Fitting a minibinder to the helical face of a hemerythrin-like protein

A helical surface that mixes hydrocarbon with charge poses a double problem. Nonpolar side chains must be covered closely enough to exclude water, while the polar groups beside them must either stay solvated or find new partners. Our target, a bacterial hemerythrin-like domain-containing protein, presents such a surface, with leucines, isoleucines and valine set among glutamines, glutamates and basic residues. All structures and binding effects described here are computed, and none is measured.

The target sequence: MDMKTLLEHMQAHHGRCDQLYADGENFLLDEQIEEGLESIKSFLNEMERHFQMEETVLFPTFEEISGMRQGPTQVMRMEHQQMRNLLARMSEAVSSGDREEILEVGETMMILMQQHNVKEEGILYPMADQHLASYREELIERMDAVAIPA

The starting design, a 73-residue minibinder: MSRAERREERREILEAAGASMREVRERLRELYALEDADGPDGPDPDRPRTYAEAIDKADRFLALIERVLARYR

Backbone model:
């Protein structure tokens, strides 16, 4: 059984979030509205779960063990706030059935996710694997246990 | 906020993301140069490859952002 790195684990979760949005976008473009809205709602929920995994488990542990509190994790938290503003607008568009707004906000969101993910996967997660090697299994278990109410 | 104001806000967000990625790309280039100078005997011989891959992704992102922003002109 292969041991997962923090990079591998979190990168896989980035991929799951990307797929949920892509499925929702495709359903909406194919005029399968109900399926599209459900996939976008799942995307919104899984994105918040991802942020909570990082903000309540990964980032605090990294800051404590590495001593780097004014570095990359603070930048990521700021970007999470910006992304949450877009997620809130997307949620509002879902509630009002505004498909054009869902897709326009979604394009911006996916672009922000792409640049955000490059920073995490290229810099932060490798640093986390280096500093947190002995905590890796515990952290993955704790992050997998994070839940957002349905 | 009007639809026009929302569109302008989105344009500003996208421009800031481009600027931020240009700064990150420069940082990644610096990290690549430091780790590559250590060669295969450095503390993490796979780290230069990781940075090179991230630089490539940053380049592709910056090309994308240029294309997307053209629609906001």
């Amino acid at each position: 059984m292969d041991m997962k790195t923090l990079l591998e684990h979190m990168q896989a979760h980035h991929g799951r979030c990307d797929q949920l949005y892509a499925d929702g976008e495709n359903f909406l473009l194919d005029e399968q509205i109900e399926e599209g809205l459900e996939s976008i709602k799942s995307f919104l929920n899984e994105m918040e779960r991802h942020f909570q995994m990082e903000e309540t488990v990964l980032f605090p542990t990294f800051e404590e063990i590495s001593g780097m509190r004014q570095g990359p994790t603070q930048v990521m938290r700021m970007e999470h706030q910006q992304m949450r503003n877009l997620l809130a607008r997307m949620s509002e568009a879902v509630s009002s059935g505004d498909r054009e707004e869902i897709l326009e906000v979604g394009e911006t969101m996916m672009i922000l996710m792409q640049q955000h993910n490059v920073k995490e996967e290229g810099i932060l997660y490798p640093m986390a694997d280096q500093h947190l090697a002995s905590y890796r299994e515990e952290l993955i278990e704790r992050m997998d246990a994070v839940a957002i109410p349905a | 906020m009007s639809r026009a104001e929302r569109r302008e806000e989105r344009r500003e967000i996208l421009e800031a993301a481009g600027a931020s990625m240009r700064e990150v790309r420069e940082r990644l280039r610096e990290l690549y140069a430091l780790e590559d100078a250590d060669g295969p005997d450095g503390p993490d011989p796979d780290r230069p490859r990781t940075y090179a891959e991230a630089i490539d992704k940053a380049d592709r992102f910056l090309a994308l952002i240029e294309r997307v922003l053209a629609r906001y002109r």

The binder meets the target with two helices. Helix 1 lays I13, L14, M21, V24 and L28 along the target stretch from T108 to I123, and helix 2 adds F61 and V68 against target I111. Salt bridges flank this patch. Each mutant is made from the best design so far, the incumbent, and compared with it.

L64R leaves predicted affinity about the same. Binder L64, in helix 2, only grazes target Q114, whereas the arginine donates a hydrogen bond to it. The new bond may simply repay the cost of taking polar groups out of water. The starting design remains the incumbent.

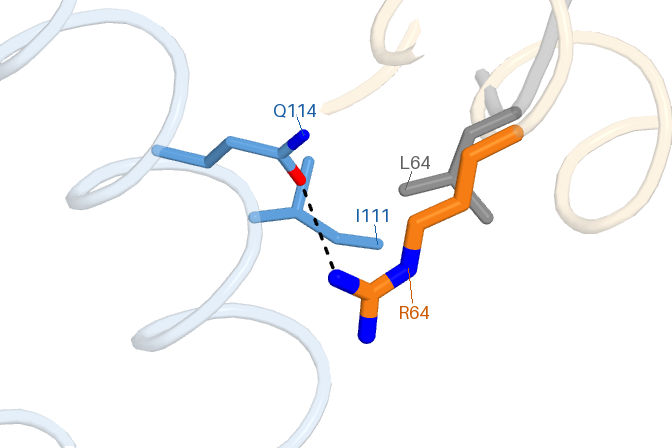
L64R beside target I111 and Q114, with the old side chain in gray, the new one in orange and target residues in blue. Only one of the repeated predictions is pictured each time, with dashes for its possible hydrogen bonds; the text follows the consensus of the predictions, so the two can differ.

M21N+R47D+Y51H is strongly disfavored by the calculation and is discarded. In the incumbent, binder M21 rests against target Q115 and V118, binder R47 hydrogen-bonds to target Q130, and binder Y51 brushes target G122. The mutant cannot be placed reliably, so its contacts are unknown. Replacing methionine with a short amide beside a valine plausibly costs hydrophobic contact, but the mutations cannot be separated.

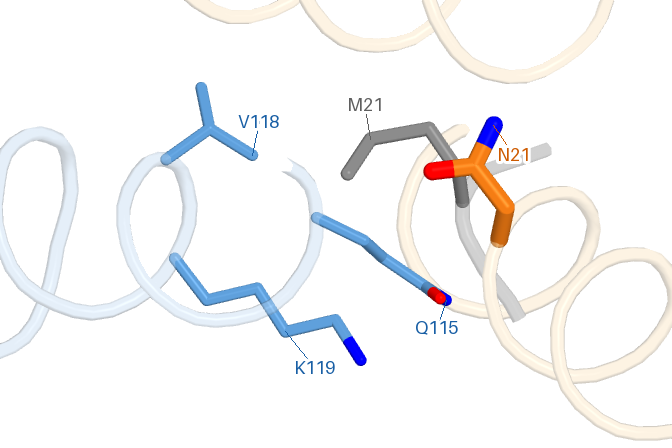
M21N with target Q115, V118 and K119.

With I13L+R47T, predicted binding hardly changes, and the incumbent stays. The leucine in helix 1 exchanges the isoleucine's contact with target L112 for target Q82 and L86, while the threonine in helix 2 gives up the hydrogen bond to target Q130. Unless the effects cancel, position 13 accepts either hydrophobic shape and that exposed bond is worth little.

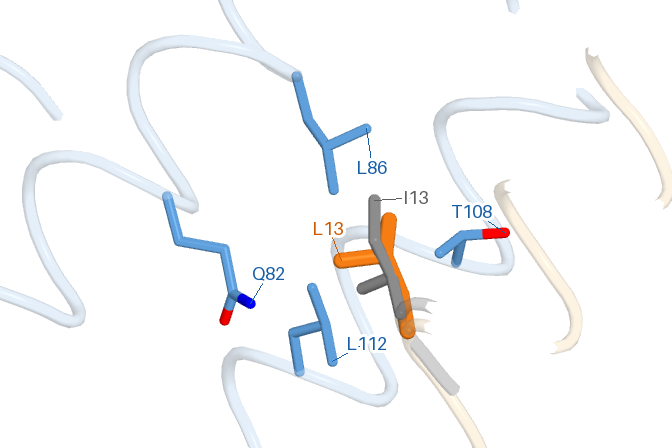
I13L among target Q82, L86, T108 and L112.

K57R+Y72V is predicted to destabilize the complex greatly and is rejected. Binder K57 lays its hydrocarbon stem over target V118 and pairs with target E121; arginine keeps only the salt bridge. Neither residue at binder position 72 holds a steady contact. The whole binder shifts, and its R10 moves from target E104 to E107. A conserved charge evidently does not guarantee a conserved pose, though either mutation could be responsible.

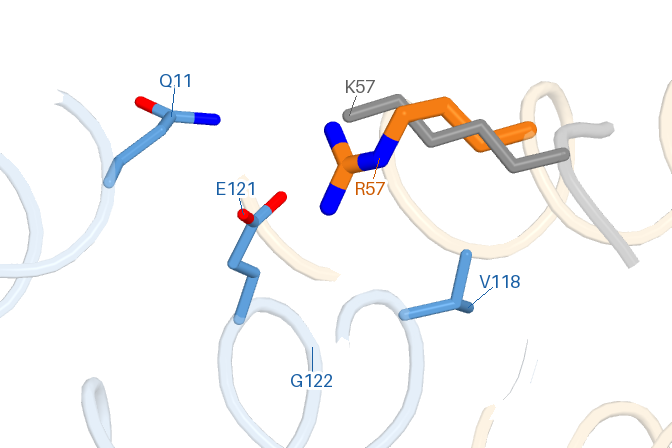
K57R with target Q11, V118, E121 and G122.

L14I is predicted to improve binding and becomes the incumbent. The leucine in helix 1 touches target T108 and I111, and the isoleucine touches just I111, so the contacts alone do not explain the gain. Perhaps branching closer to the backbone gives a better fit at this spot.

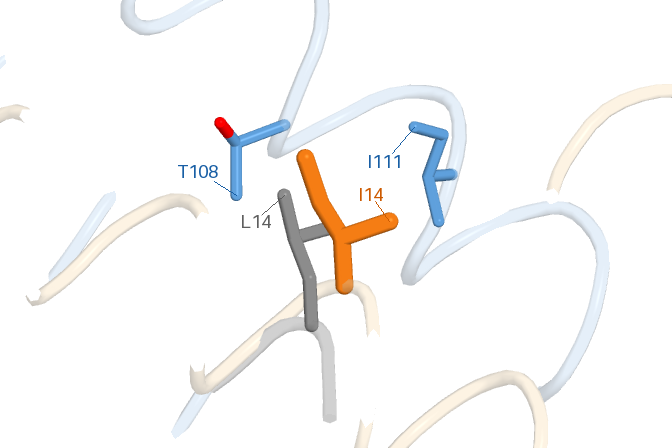
L14I against target T108 and I111.

For R10E+Y51P, predicted affinity decreases sharply, and neither mutation is kept. Binder R10 forms a salt bridge with target E104, and glutamate turns that attraction into a meeting of like charges. Binder R6 picks up E104, but binder E9 loses target R89. Proline trades the tyrosine's contact with target G122 for faint touches on target E121, G122 and P126, and it removes a backbone hydrogen-bond donor from helix 2. Repulsion and helix strain are both reasonable suspects.

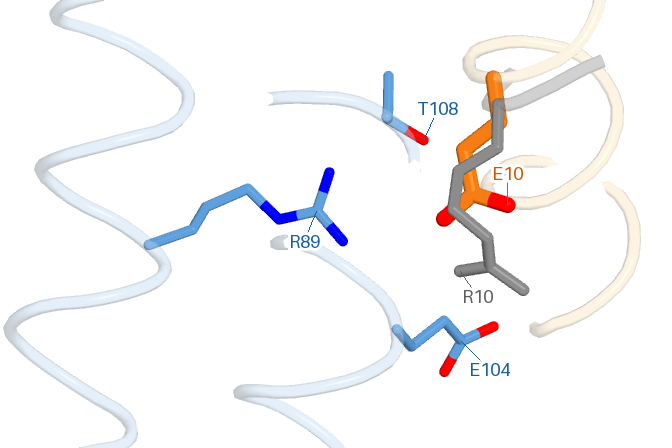
R10E near target R89, E104 and T108.

P43S makes no appreciable difference to predicted binding and is not retained. The position lies in the binder's loop, where neither proline nor serine has a lasting contact with the target.

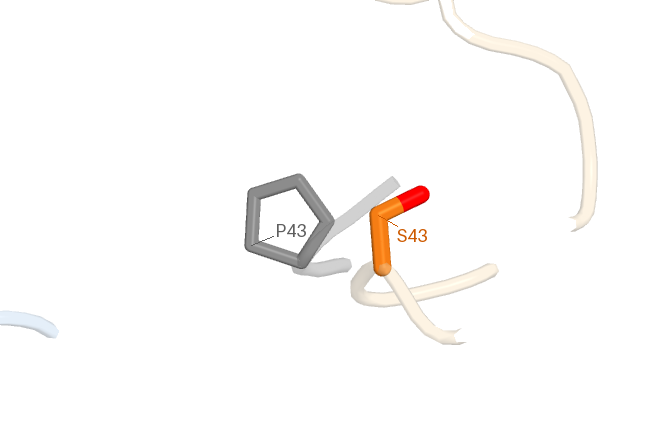
P43S, with the old binder laid onto the new pose and no target residue close enough to draw.

S20D+P43A is predicted to bind better and takes over as the incumbent. Binder S20, in helix 1, offers target K119 a hydrogen bond. Aspartate makes this a salt bridge and also accepts a hydrogen bond from target Q115, at the price of sitting near the like charge of target E79. Loop residue 43 still touches nothing steadily. Aspartate is thus the likelier source of the gain, although it is not tested alone.

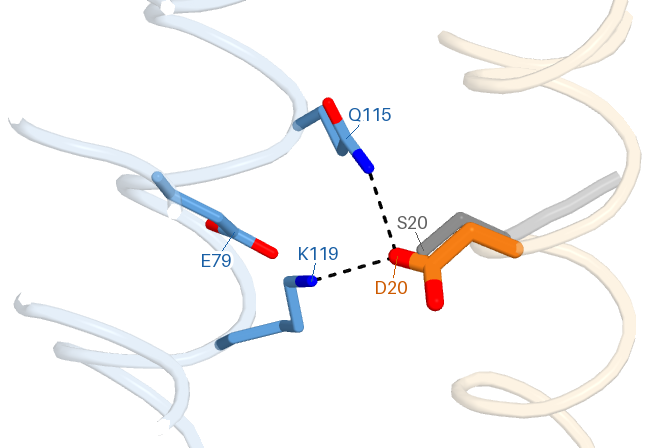
S20D with target E79, Q115 and K119.

E9N+A17V+Y72Q is predicted to impair binding severely and is dropped. Beforehand, binder E9 pairs with target R89, binder A17 sits against target Q115, and binder Y72 skims target E107. No dependable pose emerges for the mutant. Asparagine lacks the charge for a salt bridge, and valine may crowd a spot where only a methyl group lay, but neither explanation is isolated.

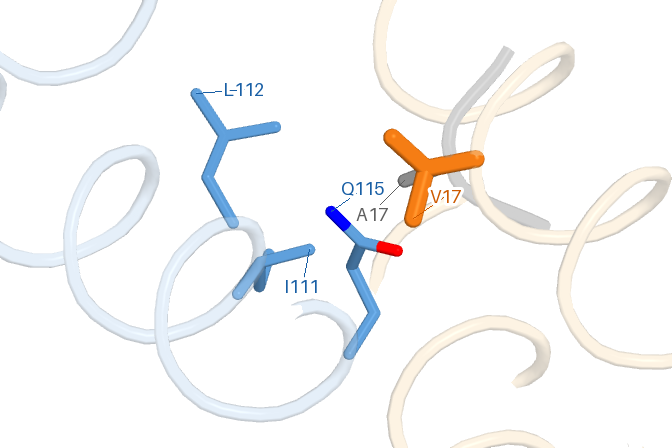
A17V facing target I111, L112 and Q115.

I65L is disfavored by the calculation, so the isoleucine stays. This helix 2 residue goes from a slight touch on target I111 to a fuller contact, which does not account for the loss. Leucine may disturb the way neighboring side chains fit together. More contact need not mean a better interface.

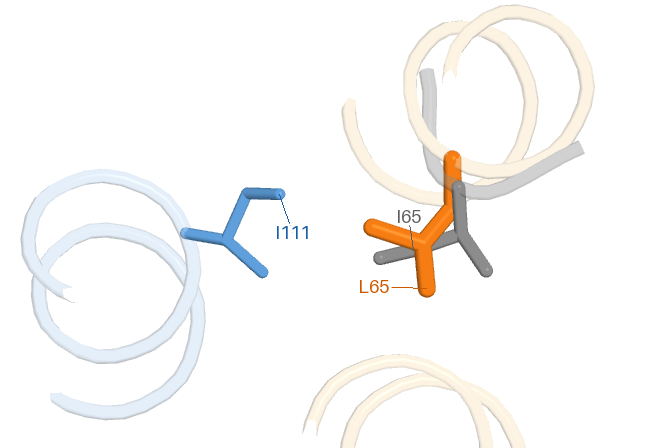
I65L beside target I111.

With R3K+R11K+T50I, predicted affinity increases, and all three mutations pass into the new incumbent. Binder T50, in helix 2, is only loosely near target L7, E121 and P126, whereas isoleucine settles against L7. Binder R47 also gains a hydrogen bond to the backbone of target P126. In helix 1, K3 gives up the salt bridge that R3 was by now making with target E104, and position 11 stays clear of the target. Replacing a hydroxyl with hydrocarbon beside a leucine is the most natural explanation, though the lysines may contribute.

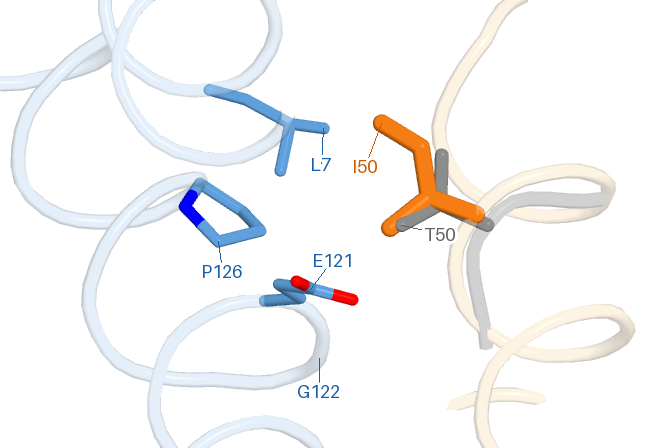
T50I with target L7, E121, G122 and P126.

A17L+I50V+A58K is predicted to bind far worse and is set aside. In the incumbent, binder A17 lies lightly against target I111, L112 and Q115, binder I50 meets target L7, and binder A58 has no steady target partner. The mutant's placement is too uncertain to read. Leucine may overfill position 17, as suspected for valine earlier, while V50 may fall short of L7 and K58 may disturb the binder's own packing.

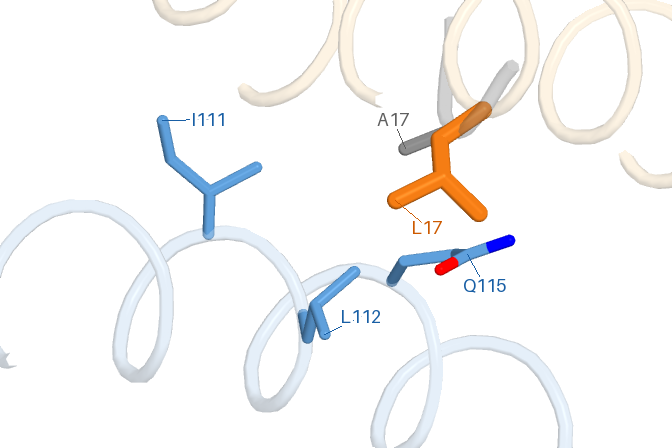
A17L with target I111, L112 and Q115, the mutant laid onto the earlier design's pose.

The calculation strongly disfavors I50L+A54E+F61M, and the incumbent stands. All three lie in helix 2. Leucine loses the isoleucine's contact with target L7, and glutamate presses on target G122, which alanine only approached. Methionine reaches the same target residues as phenylalanine, I111, Q114 and Q115, though without a rigid ring. Binder L28 also loses target I123, and binder R47 loses target P126. This end of the interface seems to loosen, perhaps because a large charged side chain is wedged against the glycine.

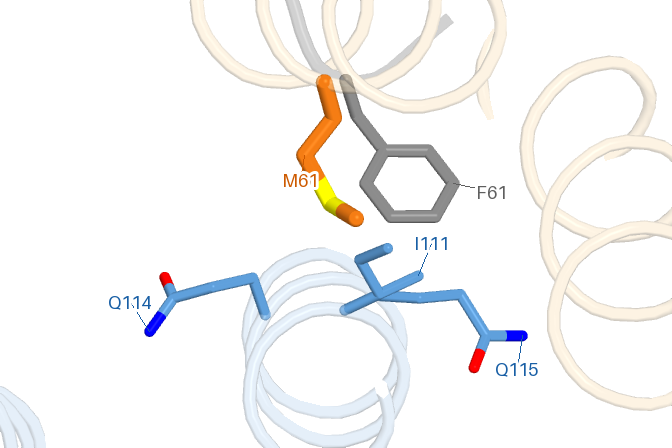
F61M against target I111, Q114 and Q115.

K57N+A58L is predicted to destabilize the complex markedly and goes no further. Binder K57 pairs with target E121, which a short, neutral asparagine cannot do in the same way, and leucine adds bulk where binder A58 makes no steady target contact. With no trustworthy pose to inspect, both explanations remain conjecture.

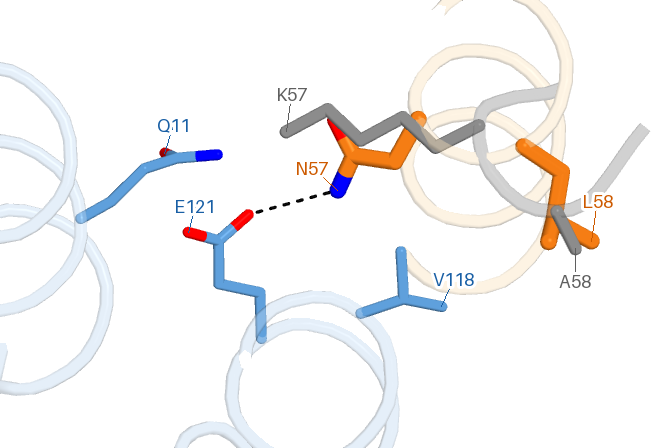
K57N and A58L near target Q11, V118 and E121.

For D20N+I50T+A63E, predicted affinity decreases steeply, and the mutant is rejected. At binder position 20, asparagine escapes the repulsion from target E79 but loses target Q115 and keeps only a hydrogen bond to target K119. At binder position 50, threonine returns to a glancing contact with target L7. Position 63 stays off the target. Undoing features of two earlier gains together supports their value without telling us which matters more.

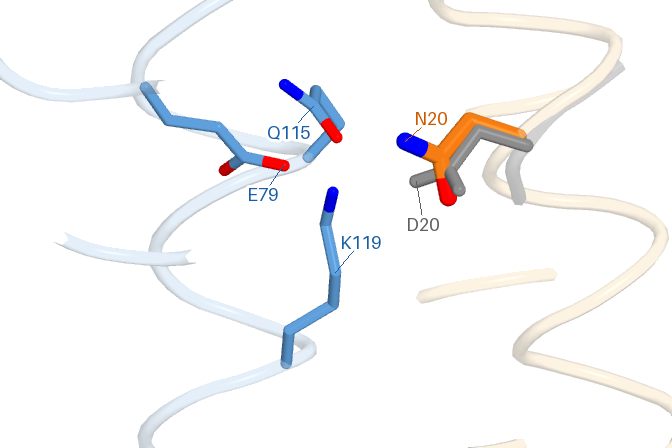
D20N with target E79, Q115 and K119.

E12R+P48L leaves the predicted stability of the complex essentially unchanged and is not adopted. Neither binder position engages the target steadily, before or after. Elsewhere, binder E9 loses target R89 and binder R47 loses target P126, which suggests that these peripheral contacts are dispensable.

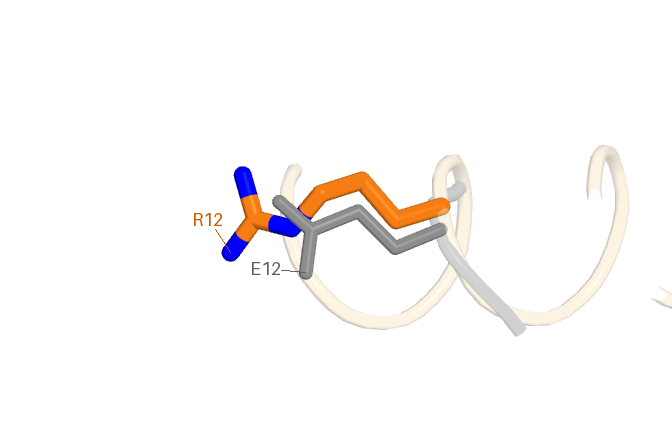
E12R, with no target residue close enough to draw.

Y51L is neither favored nor disfavored by the calculation, so the tyrosine remains. Both side chains only brush target G122 from helix 2, and the aromatic ring appears unnecessary. Binder R47 loses its hydrogen bonds to target P126 and Q130, again with no evident cost.

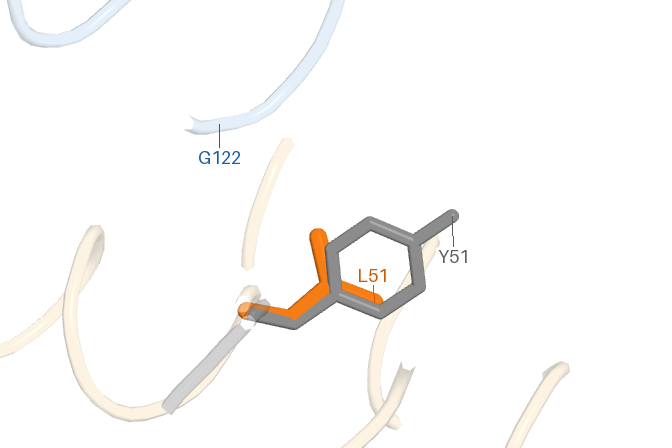
Y51L beside target G122.

The best design overall carries R3K+R11K+L14I+S20D+P43A+T50I. It is predicted to bind far better than the starting design, and its interface is modelled with confidence.

Its sequence: MSKAERREERKEIIEAAGADMREVRERLRELYALEDADGPDGADPDRPRIYAEAIDKADRFLALIERVLARYR

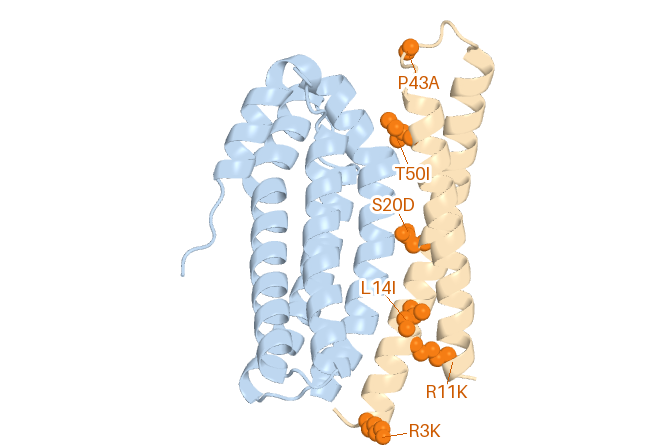
The final complex, with the target in pale blue, the binder in pale orange and side chains that differ from the start as orange spheres.

For this target, the predictions favor a closely fitted hydrophobic center. Binder I14, F61 and V68 cover target I111, binder I13 meets target T108 and L112, and binder M21 covers target Q115 and V118. Binder V24 and L28 continue the strip to target K119 and I123. Shape matters, since isoleucine is favored over leucine at binder positions 14 and 65. It is also the best-supported choice at position 50, against target L7, although that evidence comes from combined mutations.

Around this center, the predictions favor complementary charges: aspartate at binder position 20 for target K119 and Q115, arginine at position 10 for target E104, and lysine at position 57 for target E121. Binder E9 and R71 pair with target R89 and E107, but the former bridge can lapse without predicted harm, as can the hydrogen bonds of binder R47. Binder positions 12, 43, 48 and 64 tolerate the changes tried, and position 51 accepts leucine.

The changes to avoid are an acid facing target E104, proline at binder position 51, a short polar residue at position 21, and larger side chains in place of binder A17, A54 or A58. Each appears only in mutants with other changes, so these are cautions drawn from strongly disfavored combinations.